Side-chain edits at a minibinder interface

The target is a Tenacibaculum protein containing an NADH:ubiquinone oxidoreductase intermediate-associated protein 30 domain: MKWLILFTIFLCMNDEVIIFDKNTTSQNWIITNDDVMGGVSTSSMKLNNDKQLVFSGEVSLENNGGFAMTRLPVVINFDDKKTNLVIKLKGDGKKYQFRIKAKENQRFWYVQPFKTTNKSEEIILPLHKFYASSRGNLVDVPNYSATTISEIAILIGNKKNENFNISIEKITLQ

The starting binder, 70 residues long, is: MFEPFEPGKGELAKDVRDLRRALRAAKSEDEANDVLRQFAISDKDEFKRNGIEEIEPVFVDGEYKPYVRR

Predicted structure:
């Protein structure tokens, strides 16, 4: 009995931070595509009937465009025991970037690219591997090491015309 | 109507100087568009907050320069 209680307590101390899951109420994702360049890429970020967040659309290189992005302002504080950002999704075999900002007025993104398959999978993004990017270049700024997140984003921009569709079941810090 | 994107004294002055420098180094239209795409990904909200609706590269006086529509 006593060691079973200790074992149960140890297993229950996995304190993930939920950014999105099936119980999440409405979130205000902001579509941010390539229109400021005159681009014509389209995208949406909406819940489906299975409580999954669907990021889908068409990336077009027409009119000097070439990306689609969805962003969510957040207020997340976590402890240093959280070392990964974890995405449970059904992918489409295409490449994406996950982007974060540590603080509200930050002008650059921390970035981590990831590939998907055509199956349900878990994408694990170590927090310490988020590198600072300014205008497409690495800058002399250390990788992400904060315990706060003020904004998250998902971007697709692979320098080609393509349709895309991913269904996100869960986003956590673990 | 597009007009030259000049650094002023406002919030965007450094951003515009950085953009003009990066475009000046571009050796082709494809490179110039690549530069603008990366600035759009990084700075679109700031440009929109400052009344910029669209940015394009224009080859003038032997180099690419940013032009904007408000």
């Amino acid at each position: 009995m006593k060691w079973l209680i200790l074992f149960t307590i140890f297993l229950c101390m996995n304190d993930e931070v939920i950014i999105f899951d099936k119980n999440t109420t409405s979130q205000n994702w902001i579509i941010t595509n390539d229109d400021v360049m005159g681009g014509v890429s389209t995208s949406s970020m909406k819940l489906n009937n299975d409580k999954q967040l669907v990021f889908s659309g068409e990336v077009s290189l027409e009119n000097n465009g070439g990306f689609a992005m969805t962003r969510l302002p957040v207020v997340i504080n976590f402890d240093d025991k959280k070392t990964n950002l974890v995405i449970k999704l059904k992918g489409d075999g295409k490449k994406y970037q996950f982007r974060i900002k540590a603080k509200e007025n930050q002008r650059f993104w921390y970035v981590q690219p990831f590939k998907t398959t055509n199956k349900s999978e878990e994408i694990i993004l170590p927090l310490h591997k988020f590198y600072a990017s300014s205008r497409g270049n690495l800058v002399d700024v250390p990788n992400y090491s904060a315990t706060t997140i003020s904004e998250i984003a998902i971007l697709i921009g692979n320098k080609k015309n393509e349709n895309f569709n991913i269904s996100i079941e869960k986003i956590t810090l673990q | 109507m597009f007009e030259p994107f000049e650094p002023g004294k406002g919030e965007l002055a450094k951003d515009v100087r950085d953009l003009r420098r990066a475009l000046r180094a571009a050796k082709s239209e494809d490179e110039a568009n690549d530069v603008l795409r990366q600035f759009a990904i990084s700075d679109k909200d700031e440009f929109k907050r400052n009344g910029i609706e669209e940015i394009e590269p224009v080859f003038v006086d032997g180099e690419y320069k940013p032009y904007v529509r408000r």

The target site combines nonpolar residues (Val36, Met37, Phe67, Met69, Leu155) with basic ones (Arg71, Arg99, Arg107, Arg135, Lys159) and the acidic Asp35. The binder meets it mainly through helix 2, with additions from helix 1 and strand 1. All structures and binding outcomes here are computed rather than measured. Each candidate makes one edit to the current lead, initially the starting binder.

The first candidate, Asp34→Ser in helix 2, replaces a residue that forms a salt bridge with target Lys159. The predicted verdict is weaker binding. Serine finds no lasting partner, which suggests that the charge pair is useful.

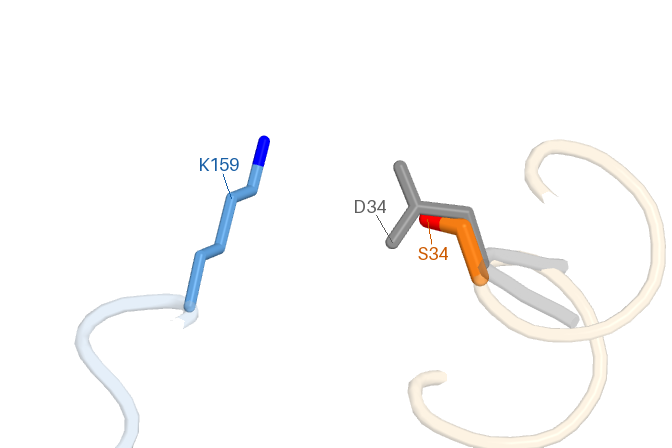
Asp34→Ser is shown with the old side chain in gray, the new one in orange and target Lys159 in blue. Dashes in these pictures mark polar contacts in a single prediction; the text counts only contacts that most of the models share.

Ile41→Leu alters a helix 2 residue resting against target Phe67 and Leu155. With this edit, the binder is expected to underperform the current lead. Leucine keeps both partners and adds target Met69 and a backbone hydrogen bond to Trp109, but binder Asp18 and Gln38 lose target Arg135. Moving the side chain's branch point may shift how the helix sits.

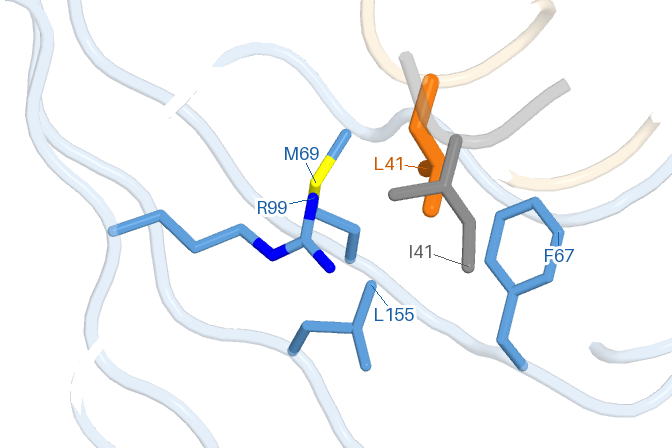
Ile41→Leu is shown with target Phe67, Met69, Arg99 and Leu155.

Asp45→Thr, in helix 2, replaces the salt-bridge partner of target Arg71. Predicted affinity comes out about even, and the edit is not kept. Threonine hydrogen-bonds to the same arginine, apparently an adequate substitute.

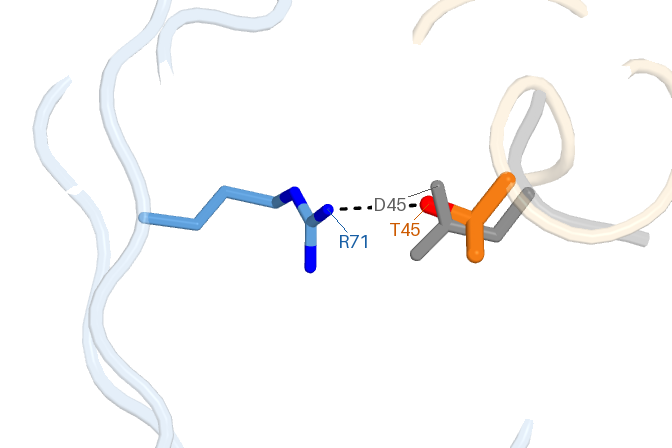
Asp45→Thr is shown with target Arg71.

Asp34→Ala returns to the residue paired with target Lys159. Modelled binding falls far below that of the current lead. The variant cannot be placed reliably on the target, so its contacts are unknown. Alanine lacks both aspartate's charge and serine's hydroxyl, which may explain the larger loss.

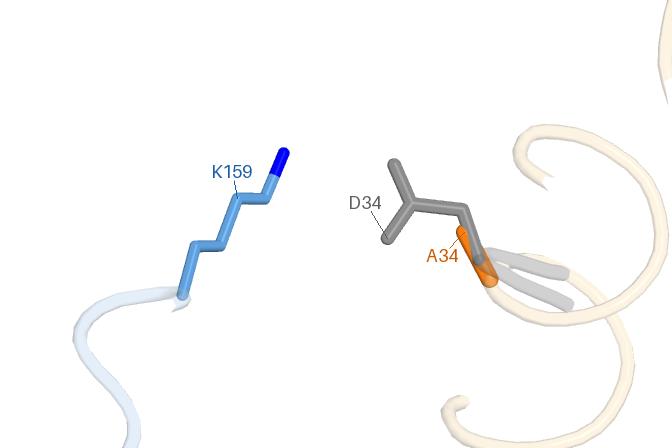
Asp34→Ala is overlaid on the earlier design's pose, with target Lys159.

Gln38→Phe changes a helix 2 residue lying against target Arg135 and Gly136. The computed verdict is that binding worsens. The ring touches target Ser133 and Arg135, while binder Ser42 loses its hydrogen bond to the Arg135 backbone. A rigid, bulky group may fit awkwardly here.

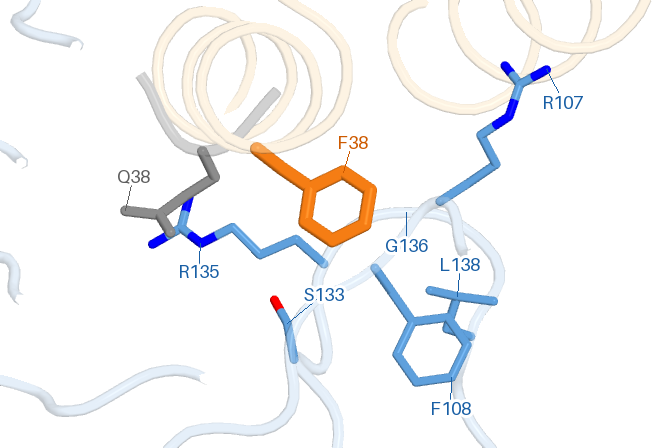
Gln38→Phe is shown with target residues including Ser133, Arg135 and Gly136.

Glu53→Lys reverses the charge of a strand 1 residue that only grazes target Asp35 and Val36. With it, the binder is predicted to track the current lead closely, and the edit is set aside. Lysine stays just as peripheral, so charge probably matters little here.

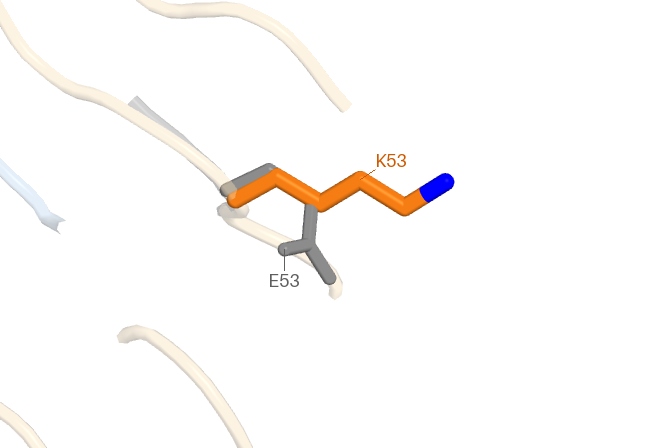
Glu53→Lys is shown with no target residue near enough to draw.

Asp15→His, in helix 1, replaces a carboxylate bridging target Arg107 and Arg135. Predicted affinity comes out behind the current lead. Histidine manages only a hydrogen bond to Arg107, and binder Asp43 and Glu46 lose that arginine. A mostly neutral ring seems unable to sustain this charged network.

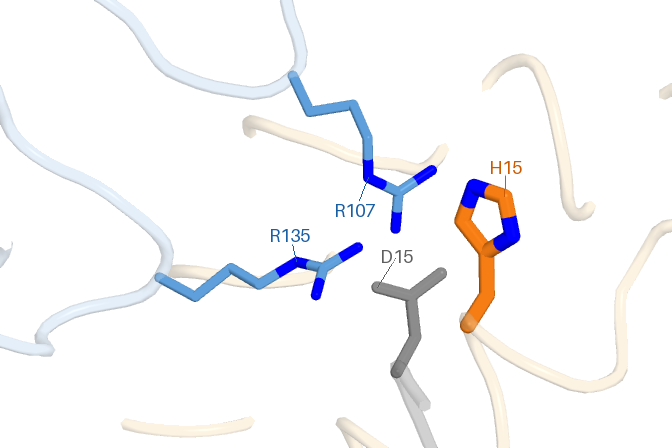
Asp15→His is shown with target Arg107 and Arg135.

Ser42→Glu lengthens a helix 2 residue that touches target Arg135 and hydrogen-bonds to its backbone. The variant outperforms the current lead in modelled binding and takes its place. Glutamate keeps those contacts and also reaches target Arg107, Phe108 and Ser134. It forms no salt bridge, so the gain may reflect local fit.

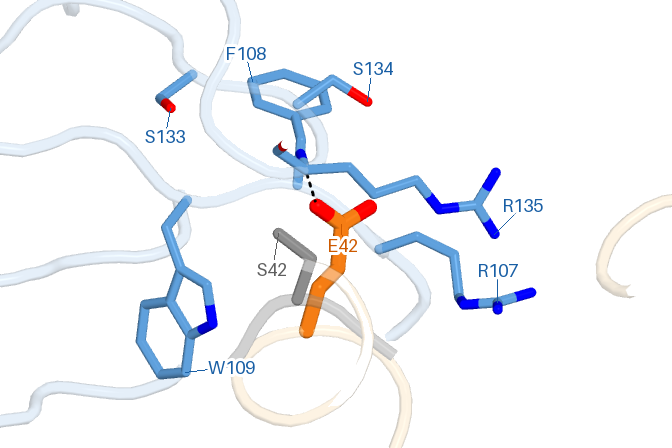
Ser42→Glu is shown with target residues including Arg107, Phe108, Ser134 and Arg135.

With Glu42 in place, Gln38→Ala trims the side chain beside target Arg135 and Gly136. The predicted verdict is little change, and glutamine stays. Alanine still touches Arg135, suggesting that this position tolerates losing bulk better than gaining a ring.

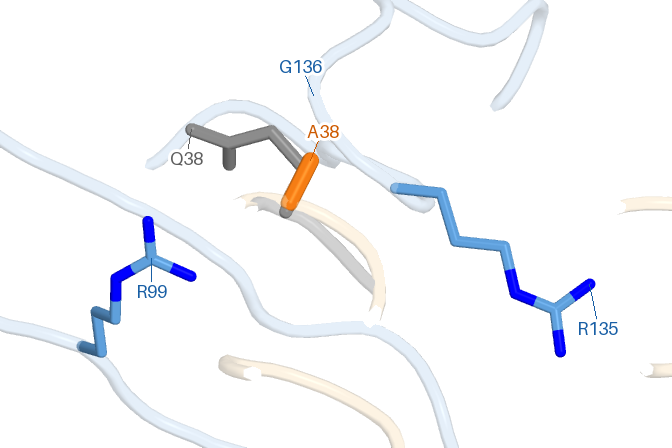
Gln38→Ala is shown with target Arg99, Arg135 and Gly136.

Lys48→Phe replaces a helix 2 residue that pairs with target Asp35 and leans on Val36. With this edit, the binder is expected to bind far more weakly than the current lead. No dependable arrangement of the complex emerges. Trading a complementary charge for a nonpolar ring beside an aspartate is a plausible cause.

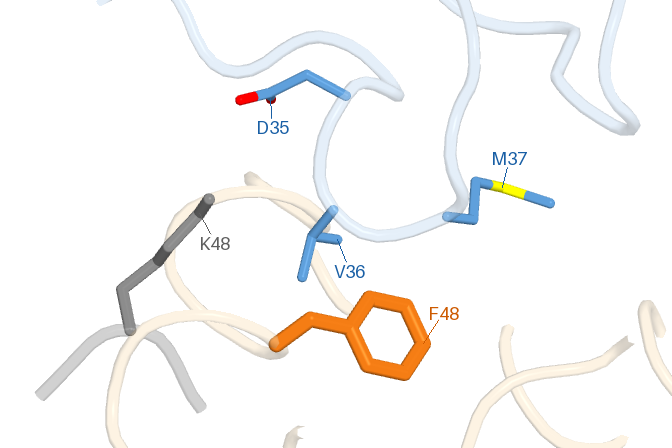
Lys48→Phe is overlaid on the earlier design's pose, with target Asp35, Val36 and Met37.

Glu42→Gln neutralizes the residue touching target Arg107, Phe108, Ser134 and Arg135. Computed affinity comes out ahead, making this the current lead. Glutamine retains contact with both arginines and the hydrogen bond to the Arg135 backbone. It gains no partner, so the contacts do not explain the improvement.

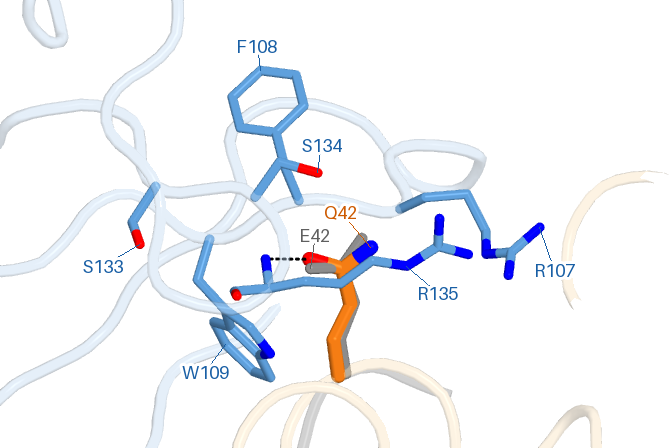
Glu42→Gln is shown with target residues including Arg107, Phe108, Ser134 and Arg135.

Ile41→Glu puts a charge where isoleucine now meets target Phe67, Met69 and Leu155. In predicted binding, the variant underperforms the current lead. Glutamate forms a salt bridge with target Arg99 but loses Met69. The bridge probably cannot repay the cost of stripping water from a carboxylate beside nonpolar residues.

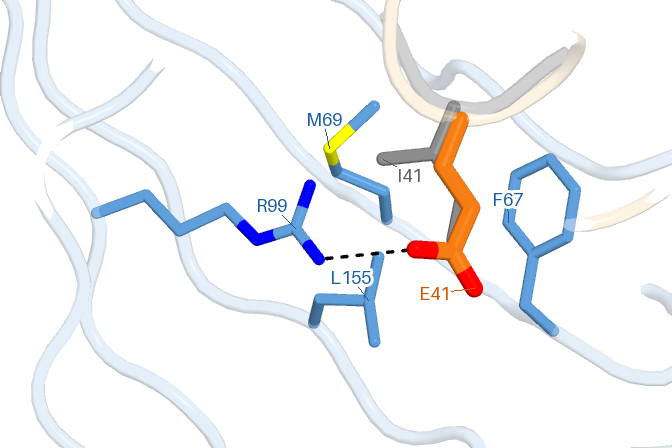
Ile41→Glu is shown with target Phe67, Met69, Arg99 and Leu155.

Gln42→Asp shortens the side chain against target Arg107 and Arg135 and restores its negative charge. The computed verdict is steady binding, so glutamine remains. Aspartate trades the Arg107 contact for a salt bridge with target Arg99 and keeps the bond to the Arg135 backbone. These changes may offset each other; neither length nor charge alone explains this position's preferences.

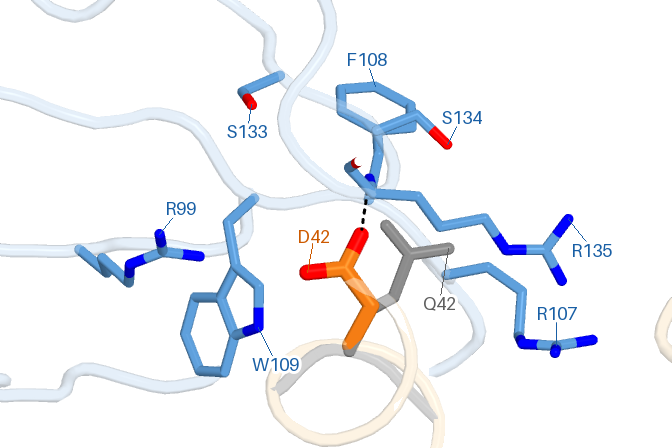
Gln42→Asp is shown with target residues including Arg99, Arg107 and Arg135.

Lys44→Tyr changes a helix 2 residue that touches target Thr32 and Val36, pairs with Asp35 and hydrogen-bonds to the target's Asn33 backbone. With this edit, the binder is predicted to outbind the current lead, and it is carried forward. Tyrosine keeps Thr32 and Val36, adds target Met69 and Arg71, and hydrogen-bonds to that arginine. Its broad ring and polar tip seem to outweigh the lost bonds, including binder Asp45's salt bridge to target Arg71.

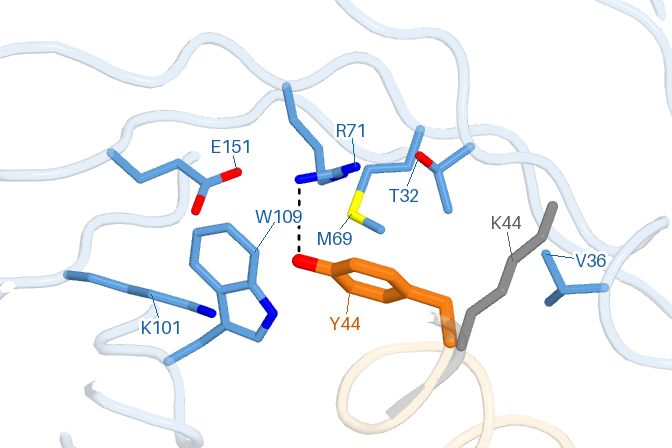
Lys44→Tyr is shown with target residues including Thr32, Val36, Met69 and Arg71.

Ile41→Leu now recurs alongside binder Gln42 and Tyr44, where isoleucine touches target Phe67, Met69 and Leu155 and makes a backbone hydrogen bond to Trp109. Predicted affinity comes out behind the current lead. Leucine keeps all these contacts, but target Arg71 loses its hydrogen bond to binder Tyr44 and pairs with binder Asp45 again. As before, isoleucine's shape may position its neighbors better.

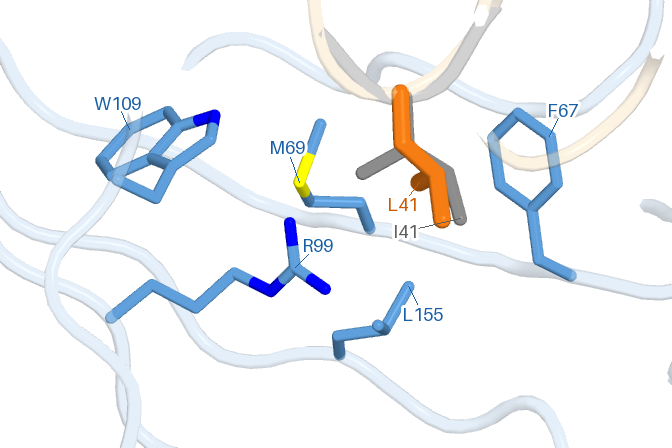
Ile41→Leu is shown with target Phe67, Met69, Arg99, Trp109 and Leu155.

Ile55→Trp enlarges a strand 1 residue that rests on target Met37 and shares a backbone hydrogen bond with it. Modelled binding falls far short of the current lead. Tryptophan makes no consistent contact, and binder Glu53 and Glu54 lose target Gly38. The ring is probably too large to let the strand lie against the target.

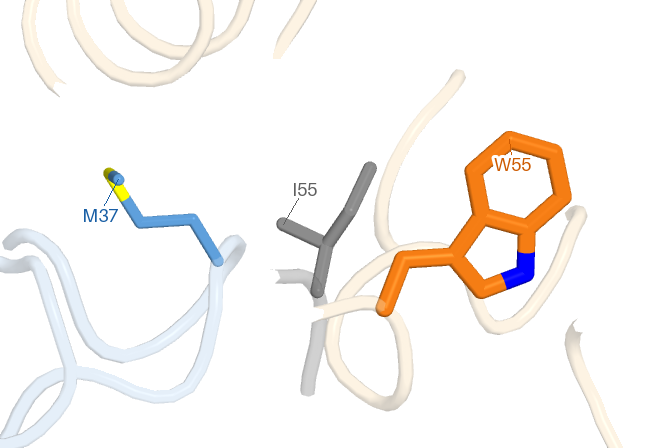
Ile55→Trp is shown with target Met37.

Ile52→Gln alters a loop residue that only brushes target Val36. The predicted verdict is much weaker binding. Glutamine has no stable target contact, binder Glu46 loses target Arg107, and binder Glu54 loses target Gly38. Isoleucine's own contact cannot explain so large a drop; it may instead support the binder's fold.

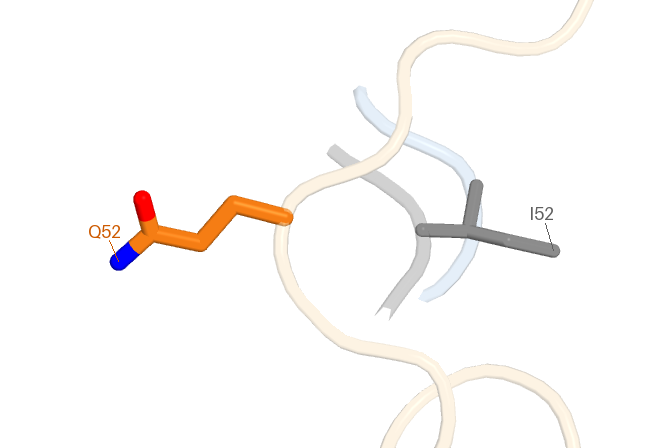
Ile52→Gln is shown with the old binder overlaid on the new pose and no target residue near enough to draw.

The best design overall carries Ser42→Gln, reached by way of glutamate, and Lys44→Tyr. Its interface is modelled with confidence, and its predicted binding is far better than the starting binder's. Its sequence is: MFEPFEPGKGELAKDVRDLRRALRAAKSEDEANDVLRQFAIQDYDEFKRNGIEEIEPVFVDGEYKPYVRR

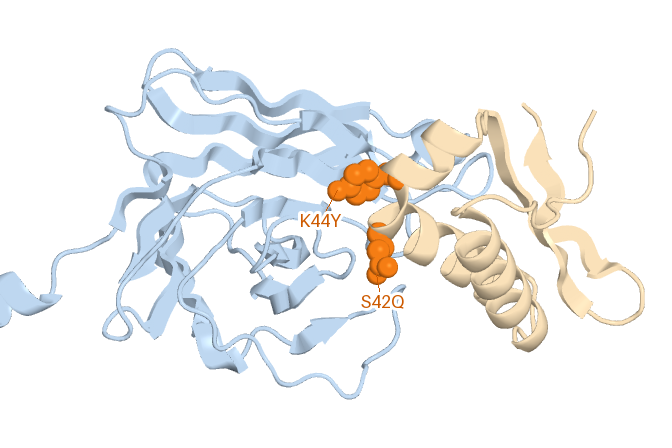
The final complex shows the target in pale blue, the binder in pale orange, and the Ser42→Gln and Lys44→Tyr side chains as orange spheres.

Against this target, the predictions favor a binder whose helix 2 sets Ile41 on the nonpolar patch of target Phe67, Met69 and Leu155, with Tyr44 offering a ring and a hydrogen bond to target Arg71. At binder position 42, glutamine or aspartate does best, each bonding to the backbone of target Arg135. Acidic binder residues surround target Arg107 and Arg135: Asp15, Asp18, Asp43 and Glu46, of which only Asp15 is tested. Binder Ile55 appears to seat the strand on target Met37.

The predictions also favor keeping binder Asp34, Lys48 and Ile52, although none is a prominent contact in the final model. They disfavor leucine or glutamate at 41, histidine at 15, and the bulky rings tried at 38, 48 and 55. Binder positions 45 and 53 allow some freedom, as does shrinking 38. A new salt bridge or an added contact does not by itself ensure better predicted binding, so each edit is best read together with what its neighbors lose.